# Tracing substitutions in a nanobody against a JAB domain-containing protein

Our target was a JAB domain-containing protein: MWKQEAEKHFQGCKPAEGCGLLAEKDGKEFFWPCKNLASHLDVEITFAIDPLDYAACEDSGAEVLAVIHSHVEGGAEPSEADKKNCRIFMLDWYIYSIQDDNWHYMETELC

The starting nanobody, numbered sequentially rather than by an antibody scheme, was: EVQLVESGGGLVQAGGSLRLSCVASGIIYKLLFMAWYRQPPGNERDWVATILDDETLYADSVKGRFTVSRDNAKNTLYLQMNSLEPEDTATYYCWDMRASIWGQGTLVTVSS

Co-folded model of the target and the binder:
Amino acid sequence: MWKQEAEKHFQGCKPAEGCGLLAEKDGKEFFWPCKNLASHLDVEITFAIDPLDYAACEDSGAEVLAVIHSHVEGGAEPSEADKKNCRIFMLDWYIYSIQDDNWHYMETELC
Amino acid sequence: EVQLVESGGGLVQAGGSLRLSCVASGIIYKLLFMAWYRQPPGNERDWVATILDDETLYADSVKGRFTVSRDNAKNTLYLQMNSLEPEDTATYYCWDMRASIWGQGTLVTVSS
Repeated sequence: MWKQEAEKHFQGCKPAEGCGLLAEKDGKEFFWPCKNLASHLDVEITFAIDPLDYAACEDSGAEVLAVIHSHVEGGAEPSEADKKNCRIFMLDWYIYSIQDDNWHYMETELC
Repeated sequence: EVQLVESGGGLVQAGGSLRLSCVASGIIYKLLFMAWYRQPPGNERDWVATILDDETLYADSVKGRFTVSRDNAKNTLYLQMNSLEPEDTATYYCWDMRASIWGQGTLVTVSS
């Protein structure tokens, strides 16, 4: 299941927020781990997927379905920045709270 | 159909400045998530800067010296490079998330 793969990746990213993509190829959904370029910046919770990882996912022949990222502390509810990013990416969005061990989902049309 | 064309590269002495441009053509959307990367000779591409809507992020090696900005009316991303060092010598590429493409690159050479 892609959620278990994502949770494993996010644990390895601590204390930084982790990120990745939900992708589909040949009718199967899977988690594509990505580097969060904002991870060394400690100051704000600005999130930025490394373009190299995004491009590699598409080059593998997969279709990107959603963006996924984690909150280390606090709940899975989206911040105002998260909602803004959802509108910018125009993709469905998942947030995992490591602290609360739960997920939040946003459809791109409702951001 | 979308194309990104970088320009503004050239030869400059250390301490100098250059402004790079990345012009997007064929787009039907706002340029909201774009990035600059560079590839030093003989090395892999390194992240330089990202603009996400109105927020900017910089690699530590360029913070305080480089500024990314965007002009949506011109579909152009800029990279203002000040206080250039020989280590900044590289081919600079831009990237756009919505189109998921890279530009062709523009060479910057910083001489000592």

Every structure and binding outcome here was computed, not measured.

## F33V, L52P and M97W

Let's begin with F33V, L52P and M97W, one substitution in each binding loop. The nanobody's Phe33 had rested against target Phe89, Leu52 against Ile88, and Met97 against Tyr54 and Phe89.

This mutant ranked lower than the start, which remained the working design. It could not be placed reliably on the target, so no contacts explained the loss.

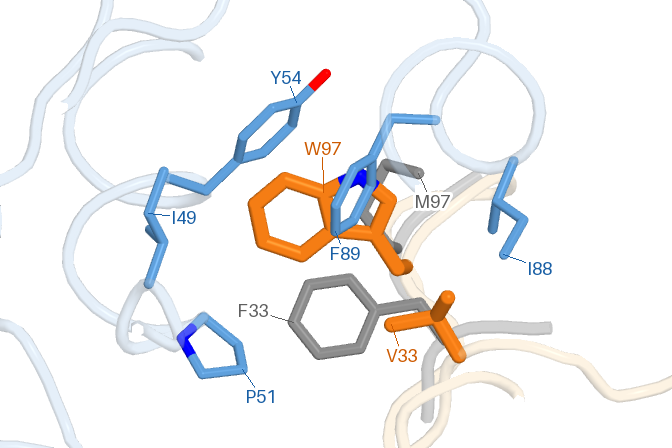
M97W and F33V near target Pro51, Tyr54 and Phe89, with old side chains gray, new ones orange and target residues blue. Each close-up shows one of several predicted models, with close polar atoms joined by dashes; the discussion ignores those that don't recur across predictions.

## T50V and R98Y

Next came T50V in CDR2 and R98Y in CDR3. Thr50 had only grazed target Leu37, as Arg98 had target Ile88 and Met90.

The pair was predicted to strengthen binding and entered the working design. Val50 met target Pro51, while Tyr98 lay against target Met90 and hydrogen-bonded to the Ile88 backbone. The nanobody's Phe33 also reached target Pro51, and its Leu52 reached Ala48. Less polar side chains probably suited these hydrophobic patches, though neither substitution was tested alone.

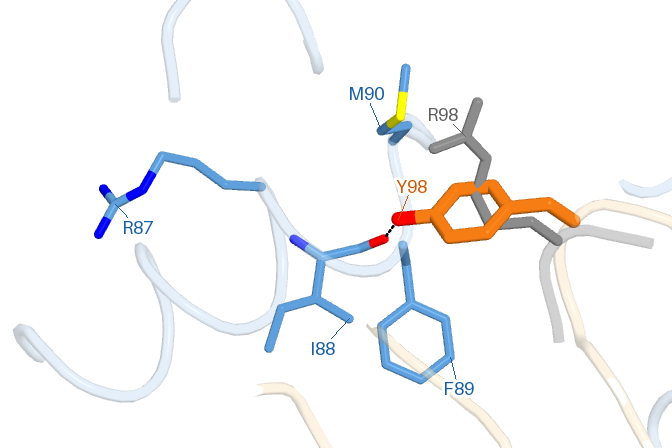
R98Y beside target Ile88, Phe89 and Met90.

## V50L, L52Y and D54E

Within CDR2, a mutant combined V50L, L52Y and D54E. In the working design, Val50 touched target Pro51, Leu52 touched Ala48 and Phe89, and Asp54 formed a salt bridge with Lys84.

The combination was predicted to be harmful and was dropped. Tyr52 met target Ile45 and Phe89, but Glu54 found no stable partner, and both Leu50 and Phe33 lacked contact with target Pro51. Even with the charge preserved, the longer acid may have had the wrong reach for the salt bridge.

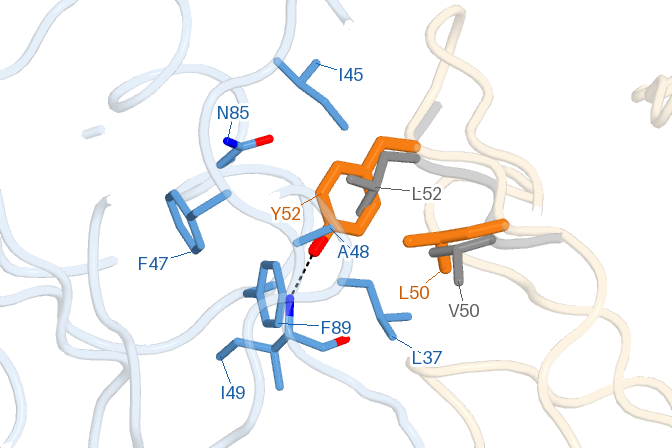
L52Y and V50L among target Leu37, Ile45, Ala48 and Phe89.

## L52W and S100N

Now consider L52W with S100N. The nanobody's Leu52 had contacted target Ala48 and Phe89, and its Ser100 had hydrogen-bonded to Glu58.

Binding was predicted to weaken, so neither was kept. Yet Trp52 spread across target Ile45, Phe47, Ala48, Ile49 and Phe89, and Asn100 preserved the hydrogen bond. Phe33 traded target Pro51 for Ile88, hinting at a shifted fit, but the contacts did not clearly explain the result.

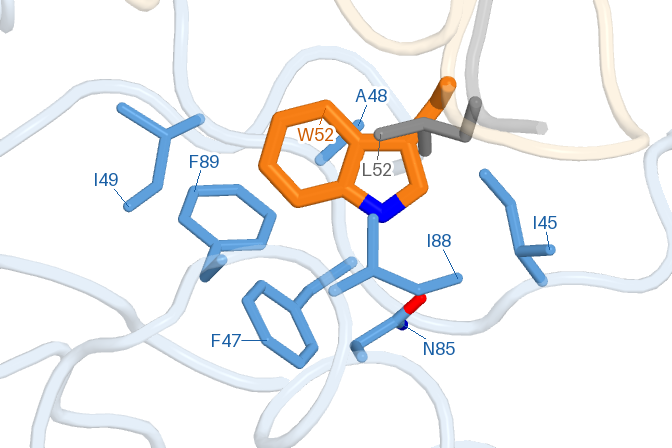
L52W with target Ile45, Phe47, Ala48, Ile49 and Phe89.

## F33M, L52N and Y58R

Here the substitutions were F33M, L52N and Y58R. Phe33 had lain against target Pro51 and Phe89, and Leu52 against Ala48 and Phe89, while Tyr58 had no consistent partner.

The mutant ranked lower and was set aside. Met33 touched target Ala48 and Phe89 but missed Pro51, Asn52 hydrogen-bonded to target Asn85, and the Asp54 salt bridge disappeared. The new polar contact probably could not repay those losses.

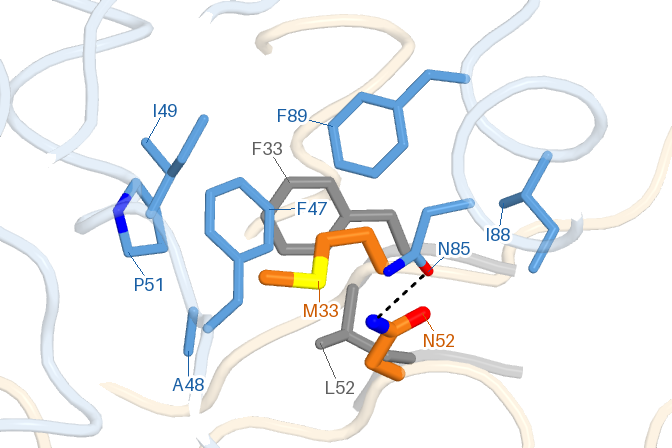
F33M and L52N near target Ala48, Pro51, Asn85 and Phe89.

## W95H, Y98V and S100G

Over in CDR3 came W95H, Y98V and S100G. Trp95 had covered target Pro51 and Tyr54, Tyr98 had engaged Ile88 and Met90, and Ser100 had bonded to Glu58.

These were predicted to be strongly deleterious, and the working design stood. No dependable binding arrangement emerged. Shrinking two large aromatics may have removed too much packing surface, but that was only an inference.

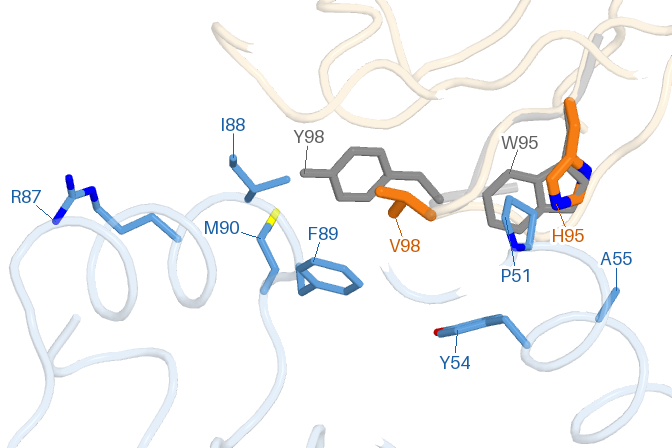
Y98V and W95H laid onto the earlier design's pose, near target Pro51, Tyr54, Ile88 and Met90.

## V50P, D54L and Y98E

V50P, D54L and Y98E replaced, respectively, the partners of target Pro51, of Lys84, and of Ile88 and Met90.

This mutant was predicted to diminish binding sharply and was discarded. Its position on the target was uncertain. Chemically, it removed an acid from beside a lysine, added one near hydrophobic residues and constrained the backbone with proline, any of which could have mattered.

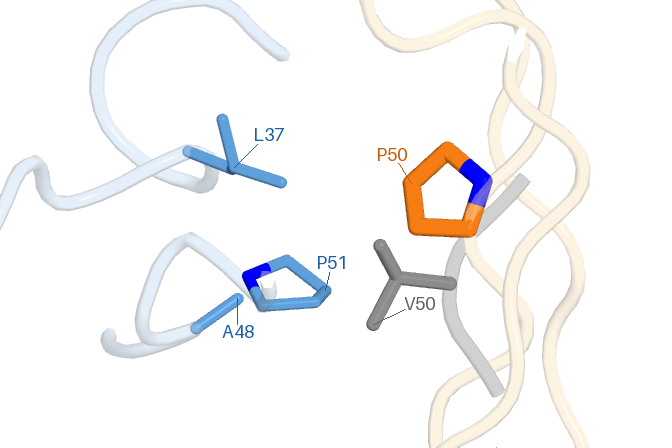
V50P beside target Leu37, Ala48 and Pro51.

## L52W and L57I

Another mutant paired L52W with L57I. The nanobody's Leu52 had met target Ala48 and Phe89, while its Leu57 had nestled among Leu37, Ala38, Val43 and Ile45.

The pair ranked lower and was not carried forward. Trp52 again made broad contact, adding a hydrogen bond to the target's Phe47 backbone, and Ile57 touched target Ala38, Leu41 and Ile45. However, Phe33 lost target Pro51 and Asp53 lost target Ile88. Perhaps this version of the loop accommodated tryptophan only at its neighbors' expense.

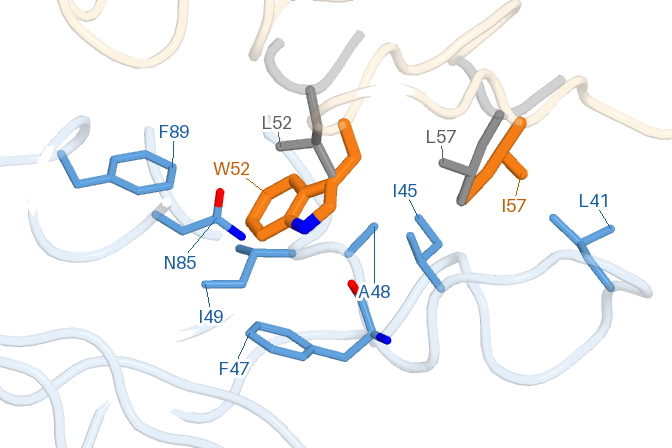
L52W and L57I with target Leu41, Ile45, Phe47 and Phe89.

## F33Y, Y58P and W95R

Then came F33Y, Y58P and W95R. Phe33 and Trp95 had shared target Pro51, also touching Phe89 and Tyr54 respectively, whereas Tyr58 had made no lasting contact.

The set was predicted to be deleterious, leaving the working design unchanged. The modelled complex was too uncertain to read, though a hydroxyl and a positive charge plausibly sat poorly around a nonpolar proline.

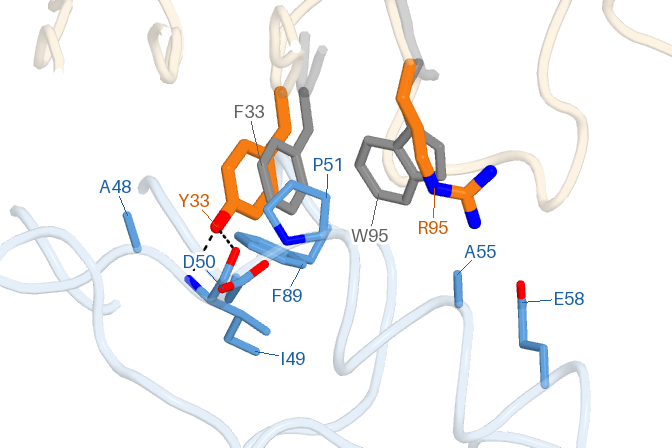
F33Y and W95R near target Asp50, Pro51, Glu58 and Phe89.

## D54G, W95Y and Y98S

Take D54G, W95Y and Y98S together. Asp54 had paired with target Lys84, Trp95 had leaned on Pro51 and Tyr54, and Tyr98 had reached Ile88 and Met90.

The mutant ranked far lower and was left behind. With no trustworthy placement, the cause stayed open, although disturbing three separate patches may simply have been too much.

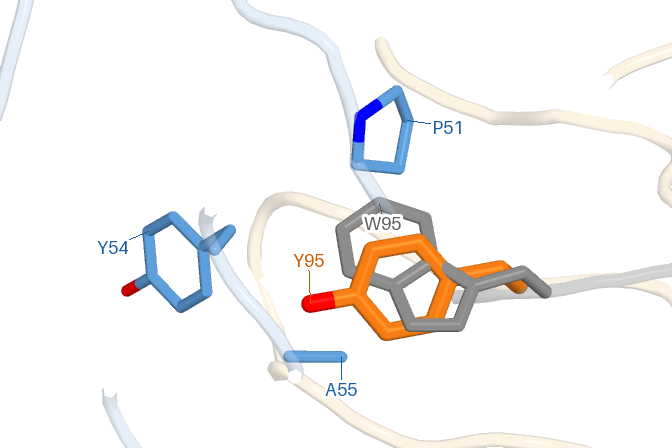
W95Y beside target Pro51, Tyr54 and Ala55.

## L57D, W95G and Y98Q

L57D, W95G and Y98Q followed. Leu57 had lain along target Leu37, Ala38, Val43 and Ile45, with Trp95 at Pro51 and Tyr54, and Tyr98 at Ile88 and Met90.

Together they were predicted to weaken binding greatly, and none survived. The nanobody found no convincing orientation. Aspartate probably suited that greasy target loop badly, and glycine offered nothing to replace the tryptophan ring.

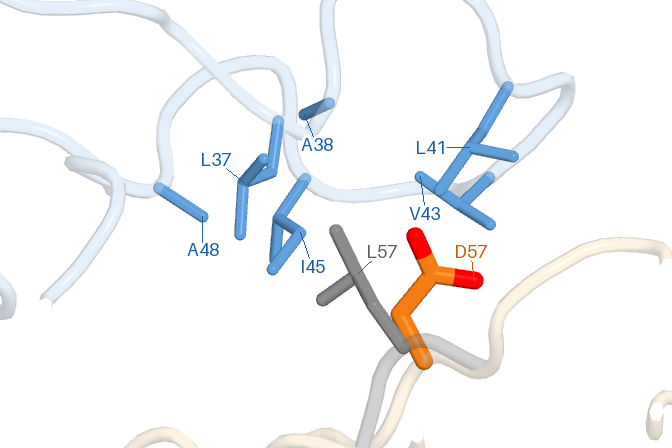
L57D laid onto the earlier design's pose, among target Leu37, Leu41, Val43 and Ile45.

## L57I and Y98I

What about two isoleucines, L57I and Y98I? Leu57 had contacted target Leu37, Ala38, Val43 and Ile45, and Tyr98 had touched Met90 while bonding to the Ile88 backbone.

They were predicted to be harmful and were not adopted. Ile57 met target Leu41 and Ile45, but Ile98 held no steady contact. Isoleucine lacked tyrosine's reach and hydroxyl, a plausible cause, though position 57 could also have contributed.

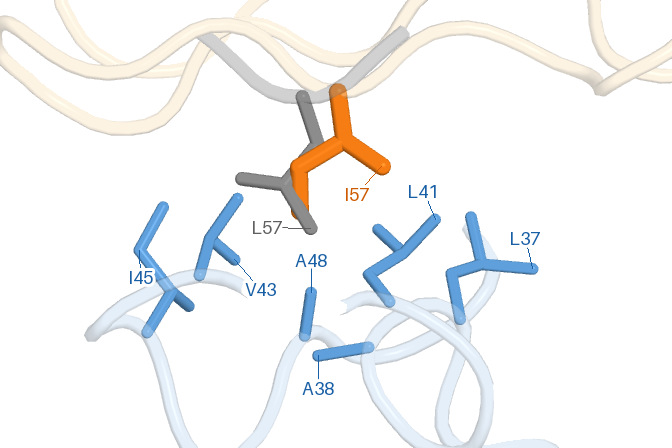
L57I near target Leu37, Leu41, Val43 and Ile45.

## L32V, L52W and D53G

The next mutant carried L32V, L52W and D53G. The nanobody's Leu32 and Asp53 had both touched target Ile88, and its Leu52 had touched Ala48 and Phe89.

This combination was predicted to boost binding greatly and became the working design. Trp52 hydrogen-bonded to the target's Phe47 backbone and settled against Phe47, Ala48, Ile49, Phe89 and Trp93. Val32 retained target Ile88, and Gly53 merely skimmed the surface. Phe33 gained target Tyr54 and Val50 gained Leu37, although Ser100 lost its bond to Glu58.

Recall that both earlier L52W mutants ranked lower. Here the smaller neighbors, perhaps especially the flexible glycine, may have let the ring reach target Trp93 without pulling Phe33 off Pro51.

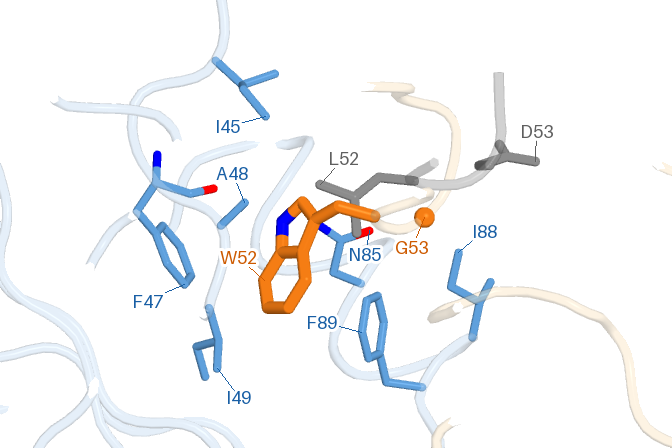
L52W and D53G with target Phe47, Ala48, Ile49, Ile88 and Phe89.

## F33L and Y58W

On that background came F33L and Y58W. Phe33 had spanned target Ile49, Pro51, Tyr54 and Phe89, while Tyr58 had just brushed Leu41.

The mutant was predicted to diminish binding and was dropped. Leu33 kept only target Tyr54 and Phe89, Trp58 remained marginal, and Trp52 lost target Trp93. Leucine was probably too small to fill the ring's place.

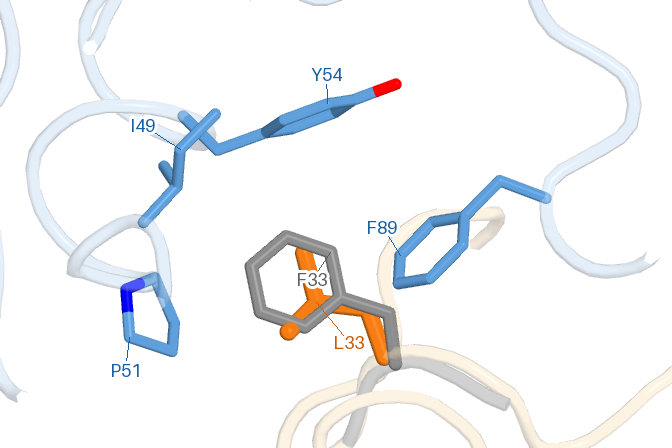
F33L among target Ile49, Pro51, Tyr54 and Phe89.

## V32L and W52L

V32L and W52L restored two original leucines while retaining Gly53. Val32 had touched target Ile88, and Trp52 had occupied the site around Phe47, Phe89 and Trp93.

This mutant ranked far lower, so Val32 and Trp52 stayed. The nanobody's Leu52 met target Ile45, Ile88 and Phe89 without the backbone hydrogen bond, and Leu32 scarcely reached Ile88. Phe33 lost target Ile49 and Tyr54, though Ser100 regained Glu58. Glycine alone therefore seemed insufficient to explain the earlier gain.

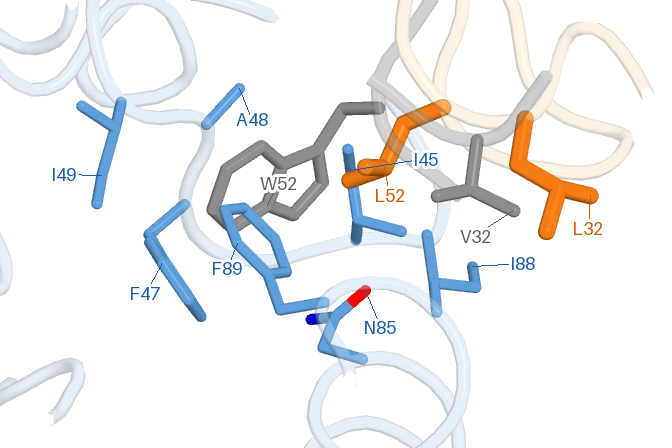
W52L and V32L near target Ile45, Phe47, Ile88 and Phe89.

## L31P, E55D and L57I

Now look at L31P, E55D and L57I. Leu31 had no regular target partner, Glu55 had touched target Ile45, and Leu57 had touched Leu41, Val43 and Ile45.

The trio was predicted to be beneficial and joined the working design. Pro31 still lacked a partner, Asp55 kept target Ile45, and Ile57 exchanged target Leu41 for Leu37. Such modest differences explained little, although proline might have steadied CDR1. L57I had also appeared in two lower-ranked mutants, so it earned no individual credit.

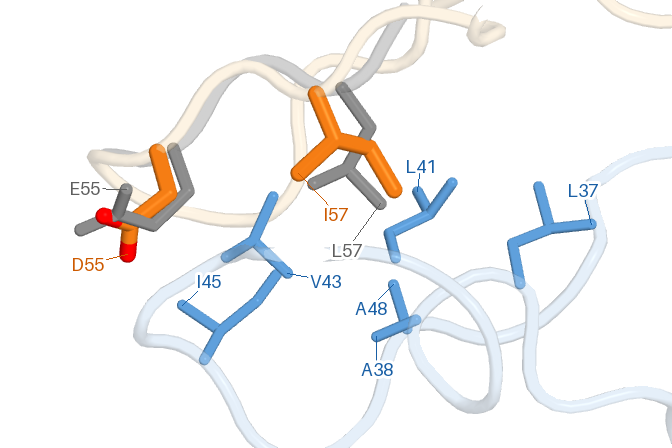
L57I and E55D beside target Leu37, Leu41, Val43 and Ile45.

## D54N and W95Y

D54N and W95Y replaced the nanobody's salt bridge partner for target Lys84 and its ring against target Pro51 and Tyr54.

The pair was predicted to be very harmful and was rejected. Asn54 only grazed target Lys84 and Ile88, Tyr95 met target Pro51 and Ala55 but missed Tyr54, and the nanobody's Ala35 lost Pro51. The missing charge, the smaller ring or both likely mattered.

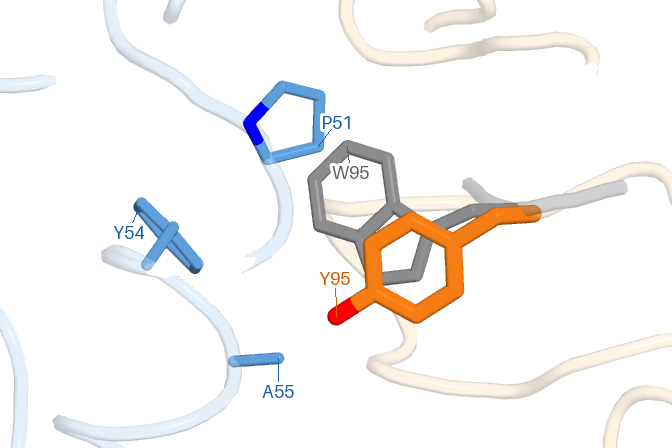
W95Y with target Pro51, Tyr54 and Ala55.

## W52Y and D55V

W52Y arrived with D55V. Trp52 had contacted target Ile45, Phe47, Ala48, Ile49, Phe89 and Trp93 and bonded to the Phe47 backbone, while Asp55 had touched Ile45.

Binding was predicted to weaken substantially, and the working design held. Val55 kept target Ile45, though Ile57 lost it. Tyr52 preserved most of the packing but lacked target Trp93 and the hydrogen bond, suggesting that tryptophan's size and ring NH mattered beyond aromatic character alone.

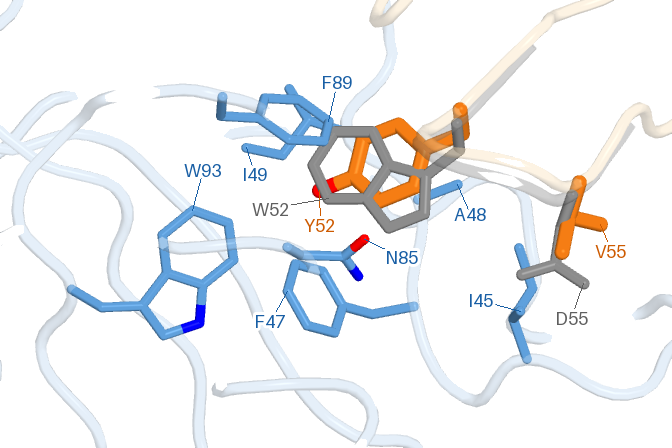
W52Y and D55V near target Ile45, Phe47, Phe89 and Trp93.

## What the predictions favored

The best design carried L31P, L32V, T50V, L52W, D53G, E55D, L57I and R98Y. It ranked far higher than the start, with a confidently predicted interface.

Its sequence was: EVQLVESGGGLVQAGGSLRLSCVASGIIYKPVFMAWYRQPPGNERDWVAVIWGDDTIYADSVKGRFTVSRDNAKNTLYLQMNSLEPEDTATYYCWDMYASIWGQGTLVTVSS

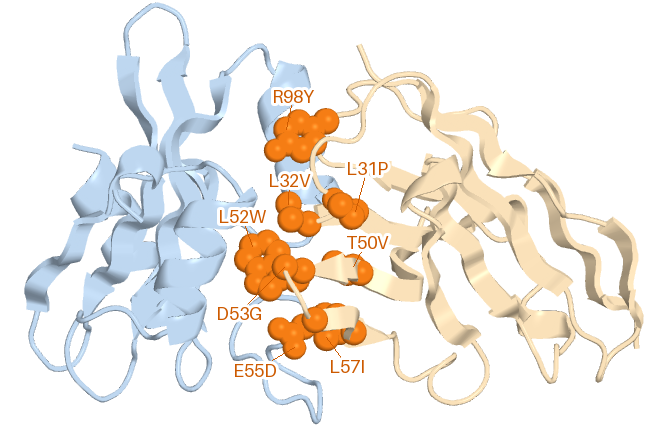
The whole final complex, with the target pale blue, the nanobody pale orange and side chains differing from the start as orange spheres.

So what did this target want? The predictions favored an aromatic core on the binder: Phe33 and Trp95 over target Pro51 and Tyr54, and Trp52 reaching target Trp93 while bonding to the Phe47 backbone. That tryptophan was favored only in the company of the smaller Val32 and Gly53.

Around the core, they favored aliphatic side chains, with Val32 at target Ile88, Val50 at Pro51, and Ile57 at Leu37, Val43 and Ile45. An acid, Asp54, paired with target Lys84. The nanobody's Met97 and its untested framework residues Tyr37, Trp47 and Trp102 added packing, with Tyr37 also hydrogen-bonding to target Asp50. Tyr98 was less certain: every mutant replacing it ranked lower, but each carried other substitutions, and it was not among the final design's main contacts.

The combinations to avoid, by these predictions, shrank the core aromatics, put charge against the hydrophobic patches or gave up the Asp54 salt bridge.